User: Which surface of this ASCH domain-containing protein, from a termite gut metagenome, does the minibinder cover?

Target: MFMDAIGWNIKIKFKPNLLKQLFMIVVITLSKTFFTGHSRHCESTMFREKVLEGIKIHTCRQNYEYWKCKIKRLKEVGGVLSIRQWSGKPFYSKQEIITEVPADVVGIQMLSLWKNFEYAVVGCWKVITPVELALNDGLLLEDYQAWFAPVLKKNKEEVIHFALIHFTDFRY

Starting binder: NDQKIIKQIKKDLKEISKFTNLDEAMQELMDLIQELDAQLAKTSSPKNKKKIKALKKKVDRKLRKIVKKKAAA

Expert: It covers a target helix bearing Tyr66, Lys70 and Arg73, the strand from Met24 to Thr29, and loops carrying Gln62, Asn63 and Phe91. Every structure and effect on binding described here comes from computation, with nothing measured.

User: What does leucine in place of the binder's Asn21 do?

Expert: The modelled interface deteriorates. Asn21, in a binder loop, rests against the target's Gln62, which leucine only grazes. A polar side chain probably suits that neighbor better. The binder's Asn1 also loses its hydrogen bond to the backbone of target Gln21. The starting design remains the template for further substitutions.

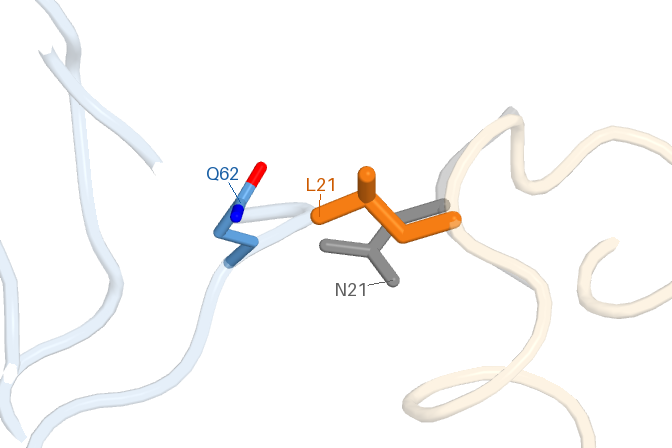
Leucine in place of Asn21 beside Gln62, with the old side chain gray, the new one orange and target residues blue. In every panel, a dashed line is a polar contact in that particular model; a bond that most other predictions lack is treated as absent in the text.

User: What about glutamate in place of Lys4, with proline in place of Glu35?

Expert: This design is expected to be a much weaker binder, and has no reliable pose. Lys4, in the first helix, hardly reaches the target's Val77. Glu35, in the second, lies along target residues Ile25 to Val27, hydrogen-bonds to the Val27 backbone and forms a salt bridge with Lys70. Proline cannot supply those polar contacts and may distort the helix, though the pair leaves the cause unresolved.

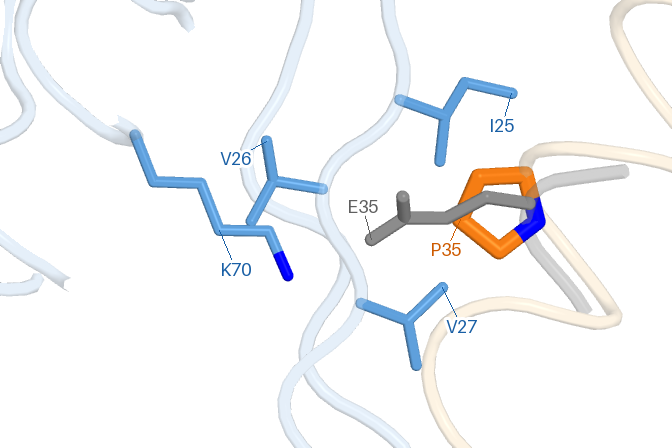
Proline in place of Glu35, with the target's Ile25, Val26, Val27 and Lys70.

User: And leucine in place of Phe19?

Expert: That is predicted to impair binding greatly. From its binder loop, Phe19 leans against the target's Asn63 and Tyr66. The leucine design cannot be placed with confidence, which suggests that this patch needs a broad aromatic face.

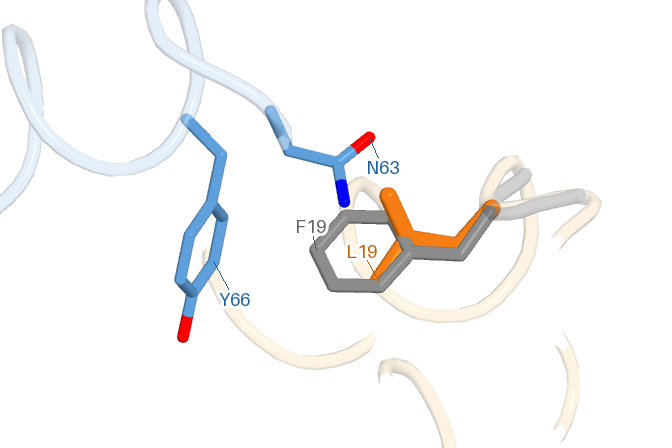
Leucine in place of Phe19, overlaid on the earlier pose beside Asn63 and Tyr66.

User: How does aspartate in place of Gln8 fare, together with arginine in place of Glu24?

Expert: The modelled interface deteriorates sharply, leaving the pose uncertain. Gln8, in the first helix, touches the target's Arg73, while Glu24, in the second, hydrogen-bonds to the backbone of target Gln62. Arginine would bring positive charge near the target's Arg61, but either substitution could be responsible.

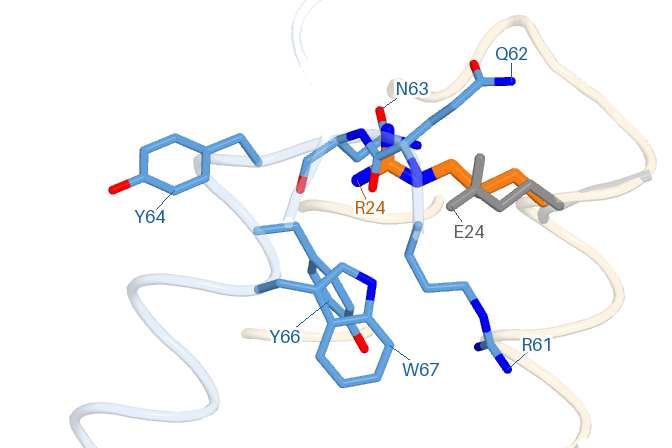
Arginine in place of Glu24, overlaid on the earlier pose near Arg61, Gln62, Asn63 and Tyr66.

User: What happens with leucine in place of Ile16?

Expert: A far weaker binder is expected, with no dependable pose. Ile16 sits in the first helix against the target's Tyr66. Leucine is the same size and similarly hydrophobic but branches farther from the backbone, so shape may be what matters. The template is unchanged.

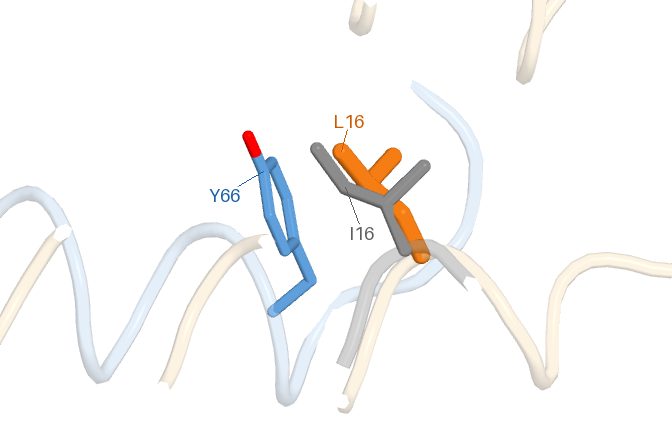
Leucine in place of Ile16, beside the target's Tyr66.

User: What about tryptophan in place of Phe19?

Expert: It is predicted to improve binding. Tryptophan keeps the contacts with the target's Asn63 and Tyr66, and its larger ring plausibly covers them better, consistent with the leucine result.

Nearby, the binder's Asn21 gains a hydrogen bond to Gln62. Its Glu28 now touches and hydrogen-bonds to Tyr66, giving up a salt bridge with Arg61. The binder's Asp12 stops packing against Lys70, and its Glu15 against Tyr66. This design becomes the template.

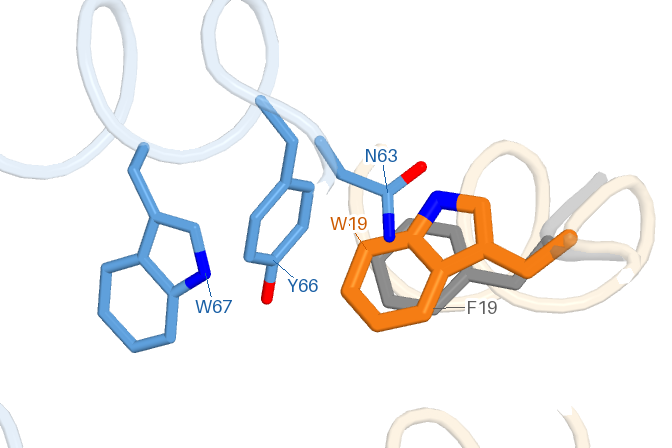
Tryptophan in place of Phe19, with the target's Asn63, Tyr66 and Trp67.

User: And tryptophan in place of Gln8?

Expert: The modelled interface improves. Glutamine touches and hydrogen-bonds to the target's Arg73. Tryptophan drops that bond but stays against Arg73 and also reaches the target's Met24 and Val77. Covering this hydrophobic patch seems to outweigh the lost bond, and another lost between binder Gln27 and the backbone of target Thr29. The template now carries both tryptophans.

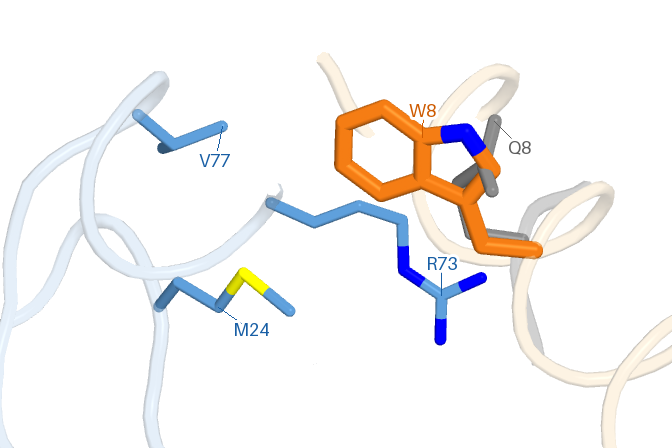
Tryptophan in place of Gln8, with the target's Met24, Arg73 and Val77.

User: What does isoleucine in place of Glu35 do?

Expert: It is predicted to impair binding severely. Isoleucine still touches the target's Val27, but loses the Val26 contact, the hydrogen bond to the Val27 backbone and the Lys70 salt bridge. The binder's Lys42 also lets go of the backbone of target Phe23. Despite the valines, this site apparently calls for a carboxylate.

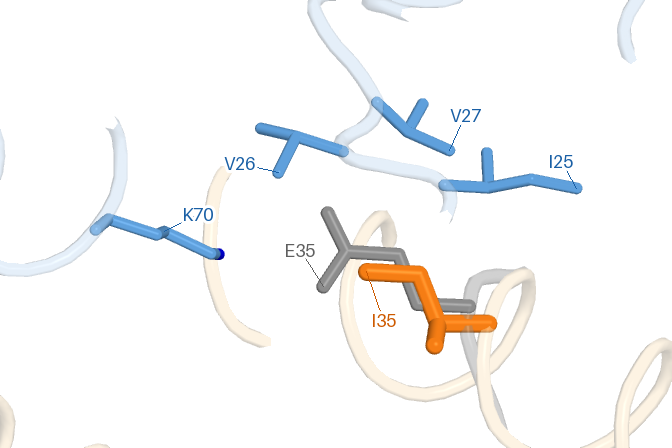
Isoleucine in place of Glu35, with the target's Ile25, Val26, Val27 and Lys70.

User: How about asparagine in place of Asp31?

Expert: Predicted binding is essentially unchanged. Asp31, in the second helix, touches the target's Val27 and hydrogen-bonds to Gln95 and to Thr29, including its backbone. Asparagine keeps the Val27 and Gln95 contacts, while the Thr29 bonds disappear, as does the bond from binder Asn21 to Gln62. The charge looks dispensable here, but the template keeps aspartate.

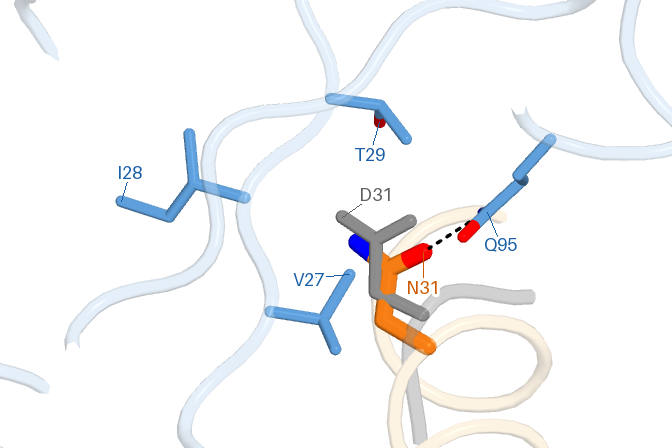
Asparagine in place of Asp31, with the target's Val27, Thr29 and Gln95.

User: What of arginine in place of Asp12, plus histidine in place of Asn21?

Expert: The modelled interface deteriorates greatly, and no convincing pose emerges. Asp12, in the first helix, rests on the target's Tyr66 and pairs with Arg73, so arginine would set like charges together. Histidine might also disturb Asn21's hydrogen bond to Gln62, and the two effects cannot be separated.

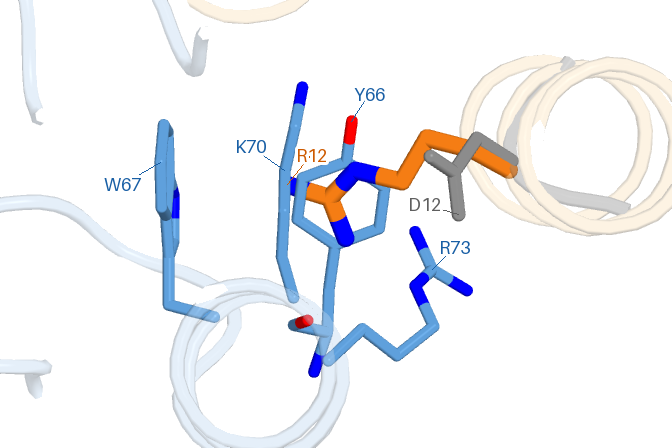
Arginine in place of Asp12, overlaid on the earlier pose near Tyr66, Lys70 and Arg73.

User: And leucine in place of Gln27?

Expert: The modelled interface holds about steady. The binder's Gln27, in the second helix, touches and hydrogen-bonds to the target's Thr29, whereas leucine only brushes Thr29 and Arg61. That bond seems to add little. Glutamine stays in the template.

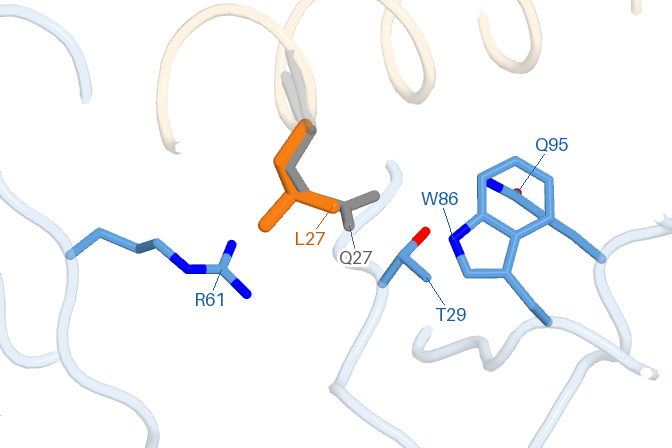
Leucine in place of Gln27, with the target's Thr29, Arg61, Trp86 and Gln95.

User: What does lysine in place of Glu35 give?

Expert: The design is expected to be a much weaker binder, and its placement is unreliable. Lysine would face the target's Lys70 with a like charge and could not accept a hydrogen bond from the Val27 backbone. As with isoleucine, the missing carboxylate is a likely cause.

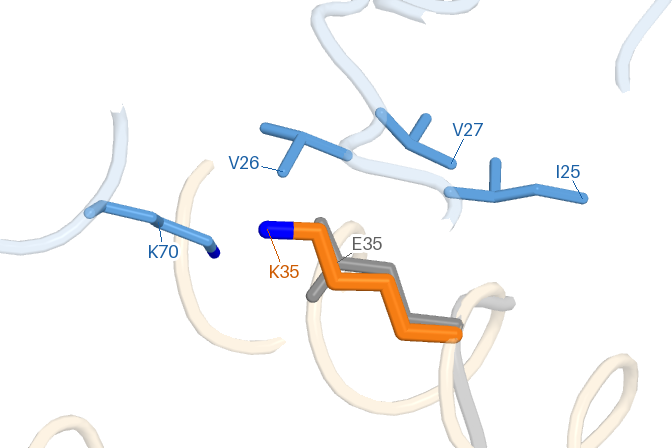
Lysine in place of Glu35, overlaid on the earlier pose near Val26, Val27 and Lys70.

User: How does leucine in place of Asp12 fare?

Expert: Predicted binding is badly impaired, with no trustworthy pose. Leucine might in principle lie against the target's Tyr66, but it cannot replace aspartate's salt bridge with Arg73.

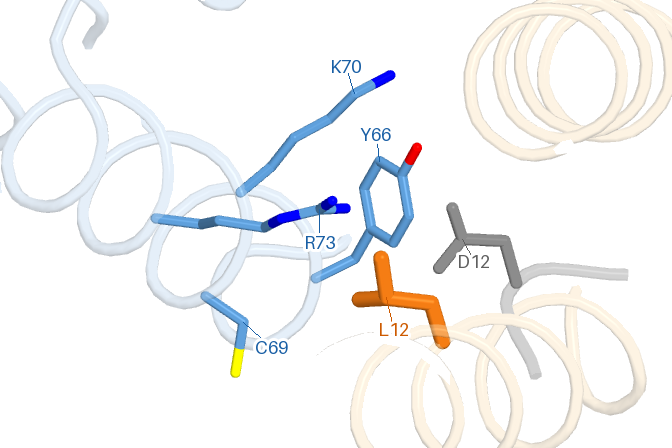
Leucine in place of Asp12, with the target's Tyr66, Lys70 and Arg73.

User: And aspartate in place of Trp8?

Expert: This is expected to be a weaker binder. Aspartate touches the target's Arg73 and forms a salt bridge with it, but no longer reaches Met24 or Val77. At this position, hydrophobic coverage appears to be worth more than a charge pair, so Trp8 stays.

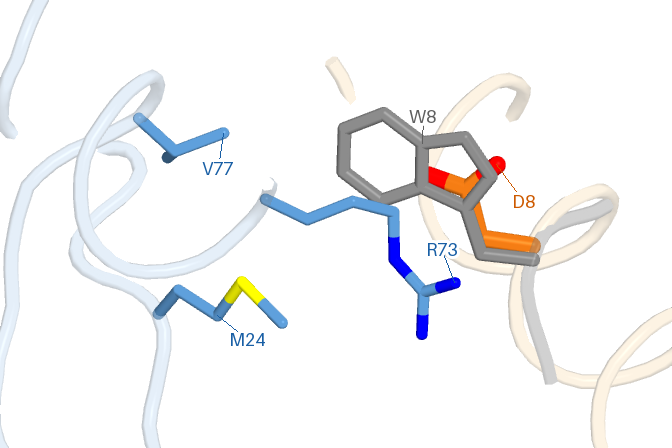
Aspartate in place of Trp8, with the target's Met24, Arg73 and Val77.

User: What about serine in place of Asp12?

Expert: The modelled interface deteriorates markedly. Serine still touches the target's Tyr66, but the Arg73 salt bridge is gone, along with the hydrogen bond from binder Asn21 to Gln62. Being small and polar does not seem to be enough.

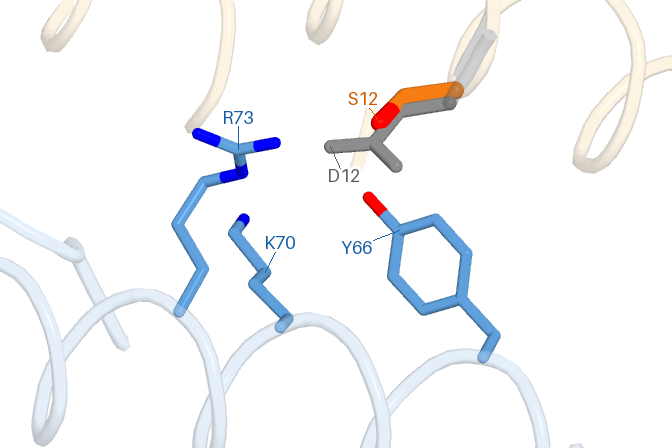
Serine in place of Asp12, with the target's Tyr66, Lys70 and Arg73.

User: And glutamine in place of Asp12?

Expert: It is predicted to impair binding heavily, and the pose is in doubt. Glutamine can form hydrogen bonds but offers no charge to the target's Arg73. Every replacement for Asp12 removes the negative charge, which is probably what this site needs.

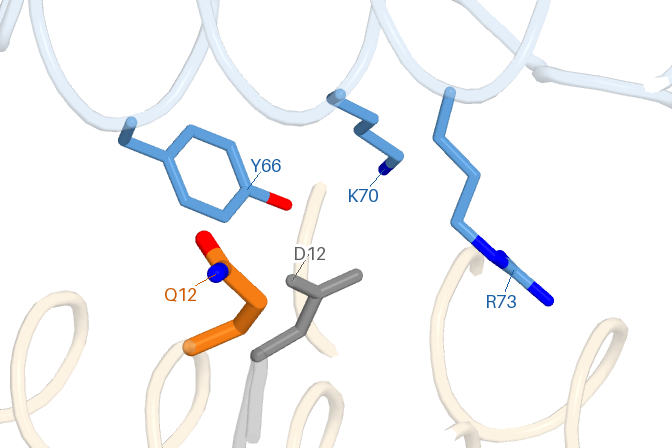
Glutamine in place of Asp12, with the target's Tyr66, Lys70 and Arg73.

User: What happens with valine in place of Ile16 and methionine in place of Val67?

Expert: The design is expected to be a stronger binder. Valine keeps the contact with the target's Tyr66 and, unlike leucine, shares isoleucine's branching next to the backbone. The binder's Glu15 touches Tyr66 again. In the third helix, Val67 has no consistent target contact, whereas the longer methionine reaches the target's Tyr92. Either substitution or both could account for the gain, and both enter the template.

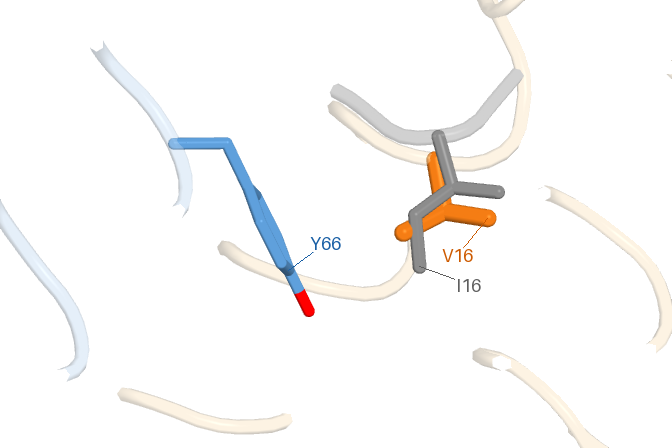
Valine in place of Ile16, beside the target's Tyr66.

User: Which design is best overall?

Expert: This last one, which carries Trp8, Val16, Trp19 and Met67. Its modelled interface is confidently placed and greatly improved over the start.

Final binder: NDQKIIKWIKKDLKEVSKWTNLDEAMQELMDLIQELDAQLAKTSSPKNKKKIKALKKKVDRKLRKIMKKKAAA

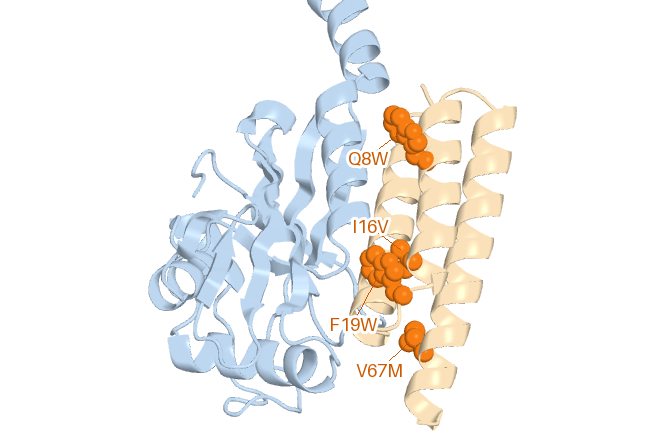
The final complex, with the target pale blue, the binder pale orange and side chains that differ from the start as orange spheres.

User: So what does this target want from a binder?

Expert: The predictions favor acidic side chains at two binder positions: Asp12 facing the target's Arg73, and Glu35 facing Lys70 and the Val27 backbone. They also favor large aromatics, with Trp8 across the target's Met24, Arg73 and Val77, and Trp19 against Asn63 and Tyr66.

Binder position 16 seems to suit isoleucine or valine beside Tyr66, and position 21 a polar asparagine beside Gln62. Met67 adds contact with the target's Tyr92, though its separate value is unknown. Binder positions 27 and 31 each tolerate the one alternative tried.

The predictions argue against neutral or positive residues at binder positions 12 and 35, leucine at 16, 19 or 21, and trading the tryptophan at 8 for a salt bridge.